Q: What is the starting design, and how does it sit on its target?
The target, bacterial ribonuclease VapC: MNDRVLLDTNILVYLYDIAEKSKRERALTVVDDLIRTTRAVISPQVMGEFFQAVTRSRRPLLTHEEALARIRQYLIACEVVPITELIVLEATRGVESYRFSYWDAQIWATARLNQITTVYSEDFNSGATIEGIHFVNPLNDGGRLSFR
The starting minibinder, 71 residues long: DKEELKKLRKKLEEFMERVADERDREFSPTERKKKKKDDKDDKPVSPRYETLKRIIRTLLILQLKLEDEFD

Computed backbone of the complex, before any changes:
Amino acid sequence: MNDRVLLDTNILVYLYDIAEKSKRERALTVVDDLIRTTRAVISPQVMGEFFQAVTRSRRPLLTHEEALARIRQYLIACEVVPITELIVLEATRGVESYRFSYWDAQIWATARLNQITTVYSEDFNSGATIEGIHFVNPLNDGGRLSFR
Amino acid sequence: DKEELKKLRKKLEEFMERVADERDREFSPTERKKKKKDDKDDKPVSPRYETLKRIIRTLLILQLKLEDEFD
Repeated sequence: MNDRVLLDTNILVYLYDIAEKSKRERALTVVDDLIRTTRAVISPQVMGEFFQAVTRSRRPLLTHEEALARIRQYLIACEVVPITELIVLEATRGVESYRFSYWDAQIWATARLNQITTVYSEDFNSGATIEGIHFVNPLNDGGRLSFR
Repeated sequence: DKEELKKLRKKLEEFMERVADERDREFSPTERKKKKKDDKDDKPVSPRYETLKRIIRTLLILQLKLEDEFD
């Protein structure tokens, strides 16, 4: 059984951010590795946030049609775990216990209740472990992941 | 060679759309599957669909690399 990784939204958004070339290249390396090794996991929360992030504002990264096409591809390429009512309850406990924003708490809760011990995200402190969930920011130093 | 990369990108997009259409049929609009004949959970995932998933994993990464070269 491979060690699955739950991908936070910002990792996927960087794949399309042409203004952040270095982070885009690192995100591509990371996502390539996870998808090829069948370790990439996403959730409906992440897909919804992705759609909003890449289409919203005066300078969208993708059109609505392009974003939908990419979401359909990620839903095929990755393992998809659902958002359940138990995840919502666990997320509220995370807000109370660890001062997460609700949506960050929902990422954490999704990982916990699906036994995924690693979350890749830019927004959490790299190296933090909260109730067995290890948060990693792969975009600052992905040397291990860009191994030849 | 830009022209060959544009042709490859277009073919990849067309192929990936066909696979996405197949996933939508497998994932199921629940409205159409309420025929009661398929309410049992004994359907294995189609071997053809599992093969298409492996192909899509490779092609998604290739598509992203091609988009990087274009922009």

A: It has no reliable predicted position on VapC, so none of its contacts can be trusted. All structures and binding outcomes here are computed, with no measurements behind them. Each round compares a variant with the reference, the best design so far. Substitutions are always in the binder.

Q: Could A20Q+D24Q+L60V give the binder a tighter hold on the target?

A: No, the predicted hold is looser. Two glutamines enter the binder's first helix and a smaller hydrophobic side chain enters its third. Neither design docks convincingly, so contacts cannot explain the drop. The starting design remains the reference.

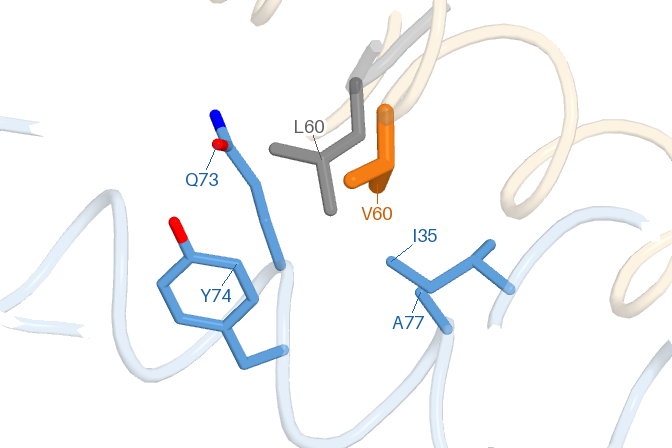
L60V near target Ile35, Gln73, Tyr74 and Ala77, with the old side chain gray, the new one orange and target residues blue. Each close-up shows one of several predicted models, with close polar atoms joined by dashes; the text goes by what most predictions agree on, which may be fewer bonds.

Q: Tell me if D71E compromises binding.

A: No, predicted binding is about the same. The binder's last residue, in a loop, gains a methylene and keeps its negative charge. The pose stays uncertain, and Asp71 is retained.

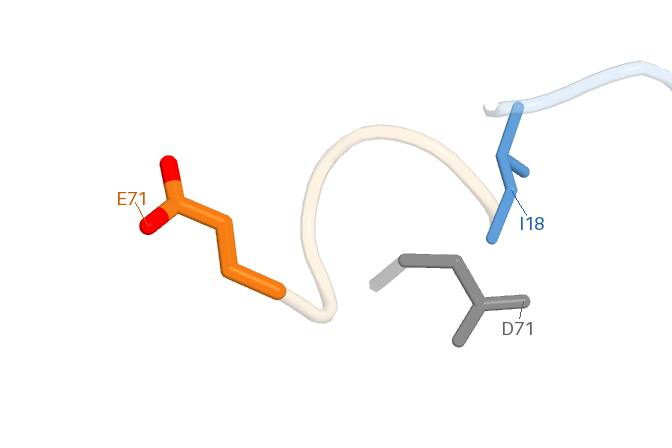
D71E beside target Ile18.

Q: Where does the R57Q+L64I variant land relative to the reference?

A: Above it in the predictions, and a defined pose appears. In the binder's third helix, Gln57 rests against target Ile35 and Ala77 and hydrogen-bonds to the Ala77 backbone. Binder Ile64 nestles against target Leu15, Tyr16 and Leu28, while its backbone hydrogen-bonds to target Arg24.

A neutral amide may suit the first site better than a charge, and a branched hydrocarbon suits the greasy second one, though their contributions cannot be separated. Both carry forward into the new reference.

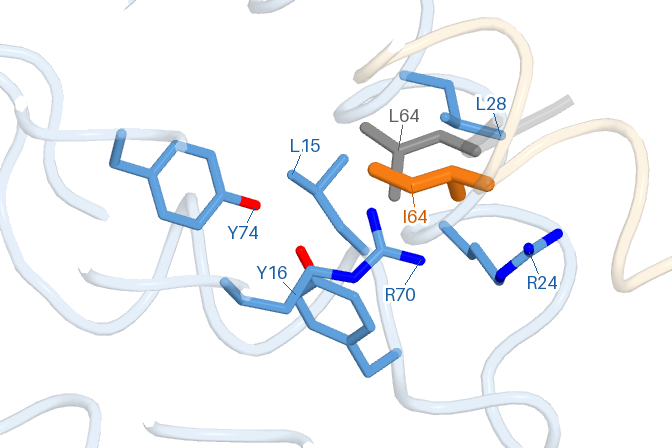
L64I among target Leu15, Tyr16, Arg24, Leu28, Arg70 and Tyr74.

Q: Is the V19T+L60R variant predicted to bind the target more strongly?

A: No, it appears to bind much more weakly, and the pose becomes unreliable. In the reference, binder Val19 grazes target Ile76, and binder Leu60 lies against target Gln73 and Tyr74. Both substitutions add polarity, and burying arginine's charge is plausibly the larger cost.

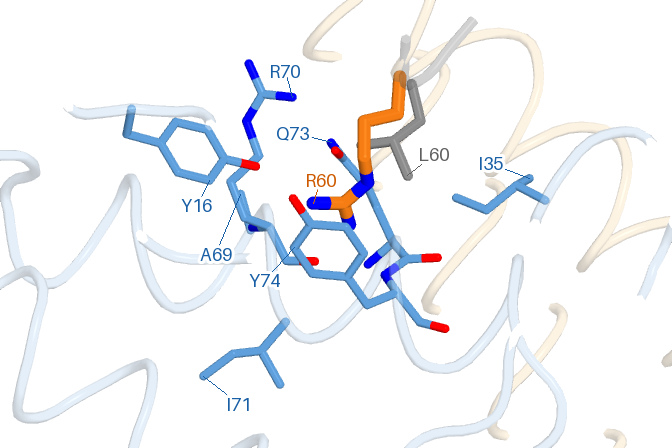
L60R laid onto the earlier pose, near target Ile35, Arg70, Gln73 and Tyr74.

Q: What happens to binding if we go with R23G+Q57K+I64A?

A: Predicted binding gets far weaker, with no settled pose. Glycine removes the first-helix side chain that leans on target Leu75 and Ile76. Lysine replaces the amide that bonds to the target's Ala77 backbone, and alanine is probably too short to fill the patch around target Leu15 and Leu28. Any of these could matter.

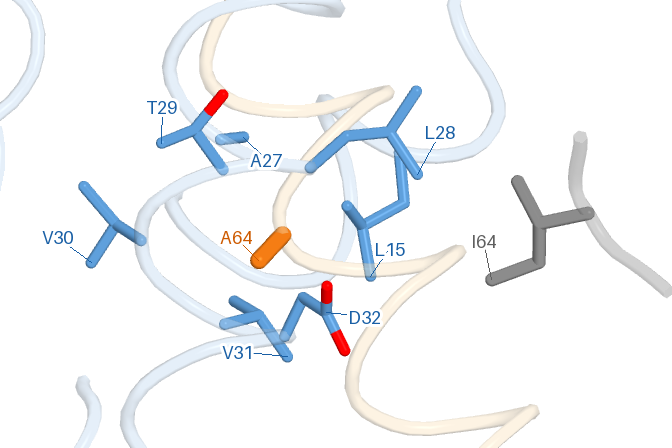
I64A laid onto the earlier pose, near target Leu15, Leu28, Val31 and Asp32.

Q: After E17Y+Q57V, how well does this binder bind?

A: Probably less well than before, and the model cannot place it with confidence. Tyrosine cannot reproduce the salt bridge from binder Glu17 to target Arg72, and valine has no side-chain donor for the target's Ala77 backbone. Either loss might account for the decline.

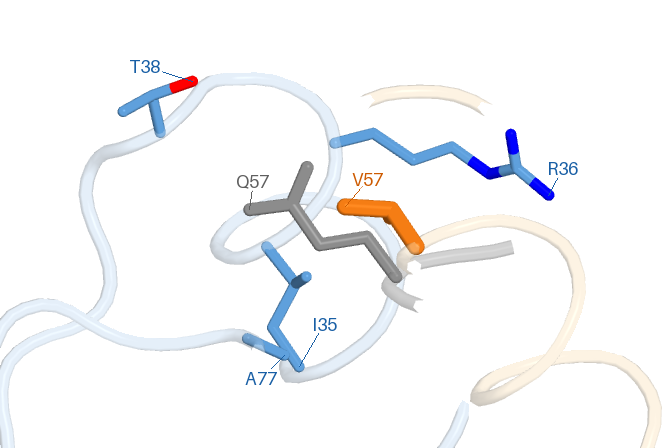
Q57V near target Ile35, Arg36, Thr38 and Ala77.

Q: Could I61L+Q63E give the binder a tighter hold on the target?

A: No, the modelled hold is far looser and the docking uncertain. In the reference's third helix, Ile61 touches target Asp32 and Gln63 touches target Arg70. Leucine changes the branching, and glutamate would seem to complement arginine, so these contacts offer no clear explanation.

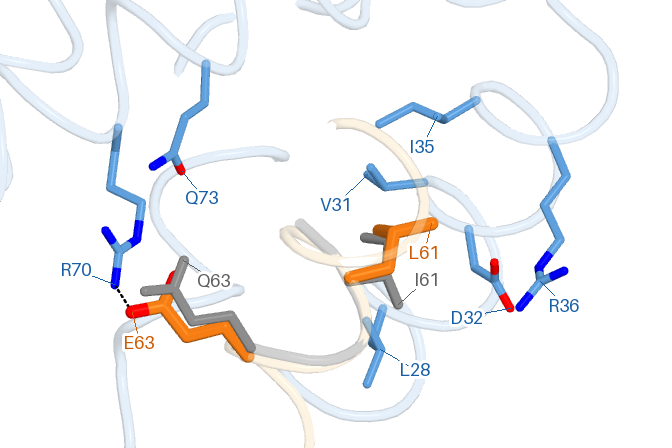
I61L and Q63E with target Leu28, Asp32, Arg70 and Gln73.

Q: Tell me if I56V compromises binding.

A: It doesn't; it greatly strengthens predicted binding. Binder Val56, in the third helix, keeps isoleucine's contact with target Ile76 while being one carbon smaller. Farther along, binder Ile61 and Lys65 now reach target Leu28. Trimming the side chain may let the helix seat more closely. This variant becomes the reference.

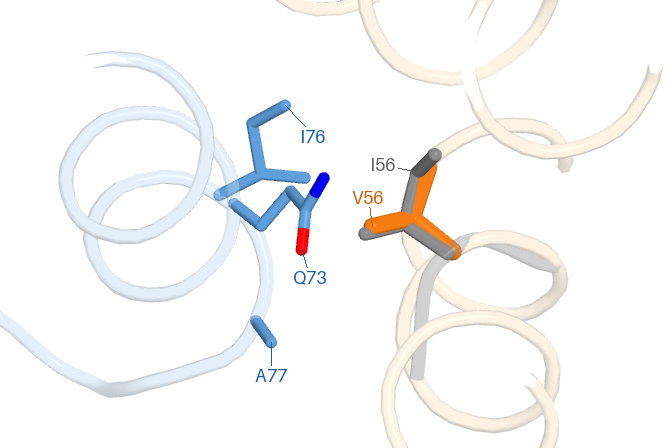
I56V beside target Gln73, Ile76 and Ala77.

Q: Where does the V19E+K53Q+V56A variant land relative to the reference?

A: Far below it in the predictions, without a dependable pose. Binder Val19, Lys53 and Val56 all contact target Ile76 in the reference. The substitutions bring an acid to that hydrophobic side chain and shorten its other partners, which probably spoils the packing around it.

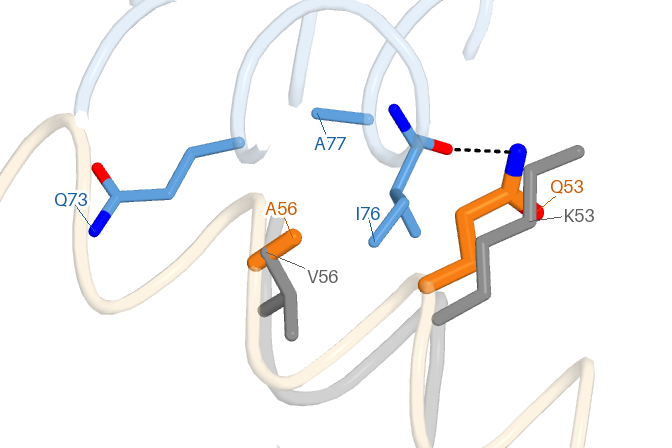
V56A and K53Q near target Gln73, Ile76 and Ala77.

Q: Is the E14S variant predicted to bind the target more strongly?

A: No, it appears to bind more weakly. Neither side chain makes a lasting target contact, yet the binder's first helix changes partners. Its Glu17 and Asp21 lose salt bridges to target Arg72, and its Ala20 loses contact there too. Binder Leu12 now meets target Gln73, binder Met16 meets Arg72, and binder Arg9 approaches the like-charged target Arg70. Serine favors helices less than glutamate does, so the effect may be indirect.

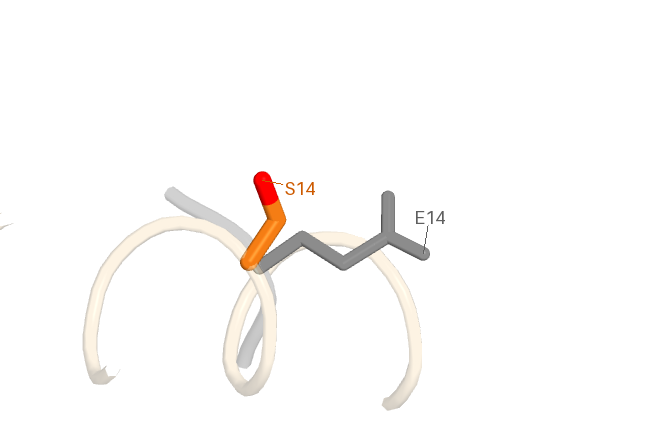
E14S, with the old binder laid onto the new pose and no target residue close enough to draw.

Q: What happens to binding if we go with M16K+Q63E+I64E?

A: Predicted binding gets much weaker, and no clear pose survives. In the reference, binder Met16 lies against target Gln73, and binder Gln63 hydrogen-bonds to target Arg70 and Gln73. Both positions become charged. Binder Glu64 would also put a carboxylate against target Leu15, Tyr16 and Leu28, a likely penalty, though it is not tested alone.

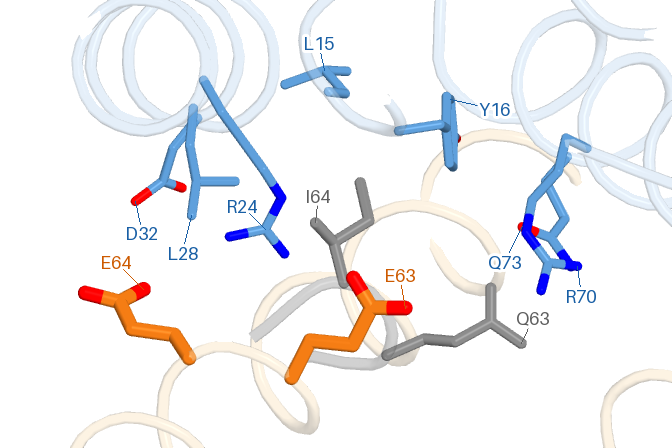
I64E and Q63E laid onto the earlier pose, near target Leu15, Tyr16, Leu28, Arg70 and Gln73.

Q: After A20L+R23H+E67D, how well does this binder bind?

A: Probably far less well than before, despite some new contacts. Binder Leu20 keeps alanine's contact with target Arg72, adds a backbone hydrogen bond to it and reaches target Gln73. Binder Asp67 forms a salt bridge with target Arg70, where glutamate only brushes target Arg24.

However, binder His23 keeps only the target Ile76 contact, losing arginine's packing and backbone hydrogen bond at target Leu75. Binder Val19 also leaves Ile76. These losses may outweigh the gains.

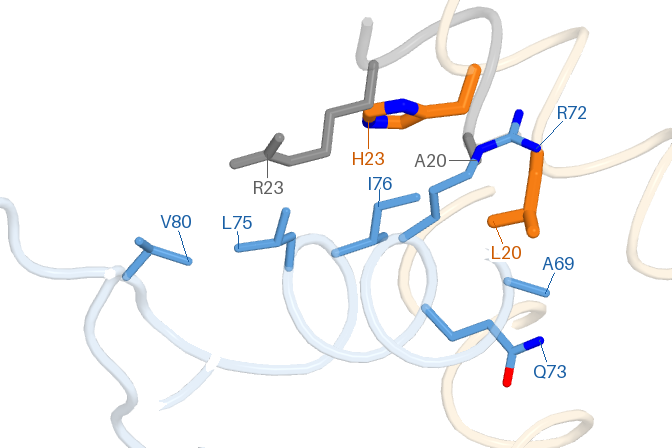
A20L and R23H with target Arg72, Gln73, Leu75 and Ile76.

Q: Could K53F+Q57M+I61L give the binder a tighter hold on the target?

A: No, a much looser hold is predicted, with no trustworthy placement. Phenylalanine adds bulk where binder Lys53 meets target Ile76. Methionine gives up the hydrogen bond from binder Gln57 to target Ala77, and leucine reshapes the contact with target Leu28 and Asp32. Shape and hydrogen bonding may count for more here than added hydrophobicity.

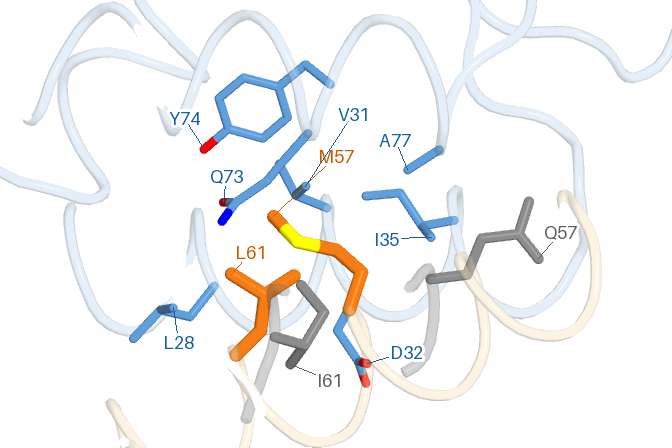
I61L and Q57M near target Leu28, Asp32, Ile35 and Ala77.

Q: Tell me if Q63I compromises binding.

A: Yes, predicted binding is badly compromised and the pose is in doubt. Isoleucine cannot make the hydrogen bonds that binder Gln63 forms with target Arg70 and Gln73, which suggests that this reference depends on them.

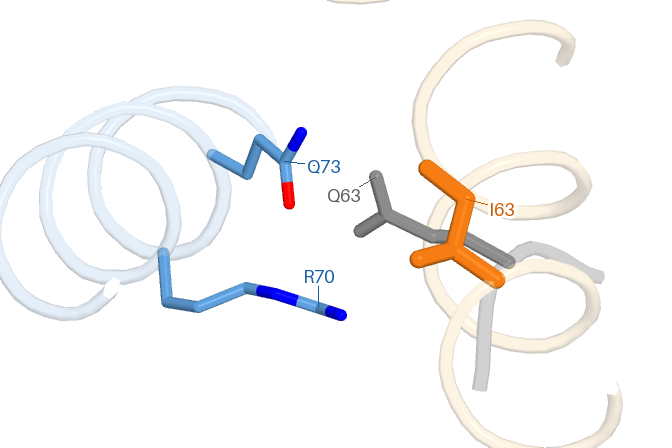
Q63I beside target Arg70 and Gln73.

Q: Where does the R23Q variant land relative to the reference?

A: Far below it in predicted binding, with no firm docking. Binder Arg23 lies along target Leu75 and Ile76 and hydrogen-bonds to the Leu75 backbone. Glutamine can also donate hydrogen bonds, but it is shorter and neutral, so reach or charge probably matters.

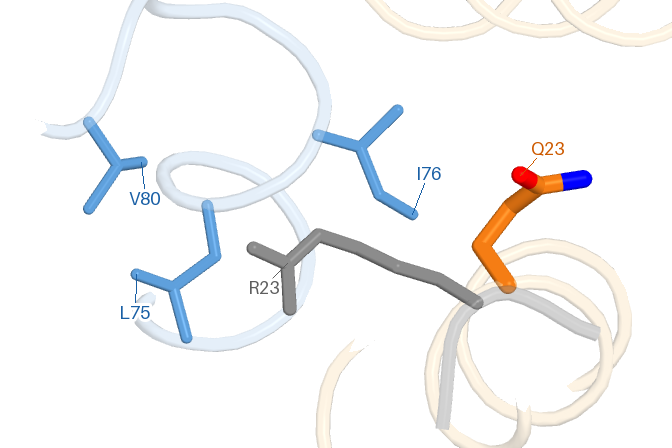
R23Q near target Leu75, Ile76 and Val80.

Q: Is the D39A+Q63I+D68I variant predicted to bind the target more strongly?

A: Yes, it appears to bind more strongly, and all three substitutions are kept. In the third helix, binder Ile68 trades aspartate's salt bridge with target Arg24 for packing against target Arg24, Glu25 and Leu28. Binder Ile63 loses glutamine's hydrogen bonds and only skims target Arg70. Binder position 39, in a loop, has no persistent target contact before or after.

The first helix makes the same exchange of contacts as with E14S, so that shift alone does not decide the outcome. Because Q63I by itself is predicted to be damaging, its companions must change the picture. Extra hydrophobic packing by Ile68 is a plausible reason, but D39A may contribute.

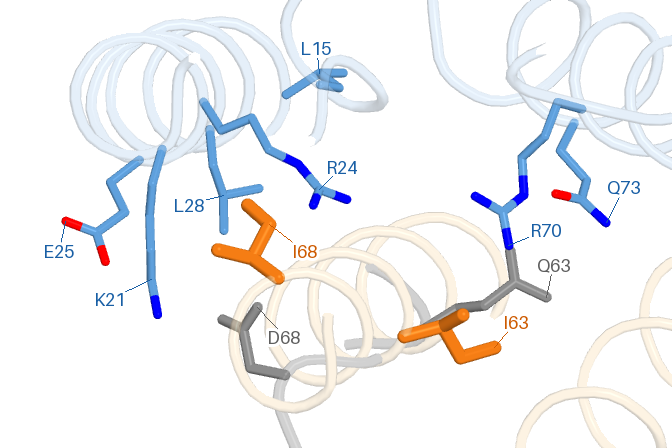
D68I and Q63I with target Arg24, Glu25, Leu28, Arg70 and Gln73.

Q: Which design is best overall?

A: The one combining D39A+I56V+R57Q+Q63I+L64I+D68I. It is predicted to bind far better than the start, with a confidently modelled interface.
Its sequence: DKEELKKLRKKLEEFMERVADERDREFSPTERKKKKKDAKDDKPVSPRYETLKRIVQTLLILIIKLEIEFD

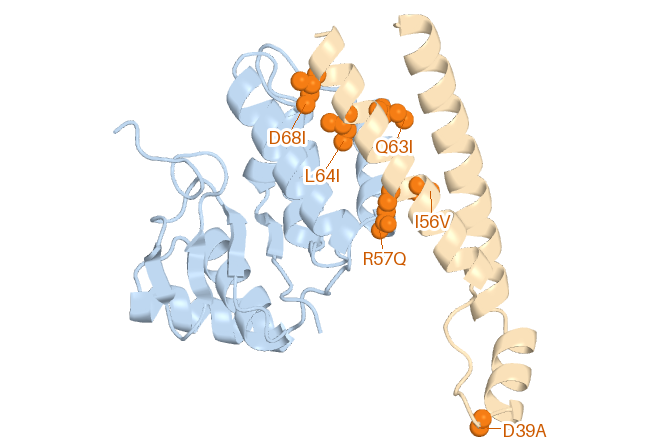
The final complex, with the target pale blue, the binder pale orange and side chains that differ from the start as orange spheres.

Q: What does this target want from a binder?

A: The predictions favor a helix that lays hydrophobic side chains along the target's helical surface. Binder Ile61, Ile64, Ile68 and Lys65 gather around target Leu28, with Ile64 also reaching target Leu15. Binder Leu60 lies against target Arg70, Gln73 and Tyr74. Binder Met16, Val19 and Val56 cover target Ile76, and valine's advantage over isoleucine at 56 is the clearest single gain.

The favored polar groups have specific partners. Binder Gln57 hydrogen-bonds to the target's Ala77 backbone, binder Glu13 to target Gln73, and binder Arg54 to target Thr38. Binder Glu67 and Asp71 form salt bridges with target Arg70 and Arg24, respectively.

The predictions argue against charges at binder positions 19, 60 and 64, alanine at 56 or 64, leucine at 61, and replacing Gln57, although all that evidence comes from combined substitutions. Single substitutions support keeping binder Glu14 and Arg23, even though neither is a steady contact in the final interface. At binder position 63, glutamine is favored over isoleucine when nothing else changes; isoleucine fares well only alongside Ala39 and Ile68.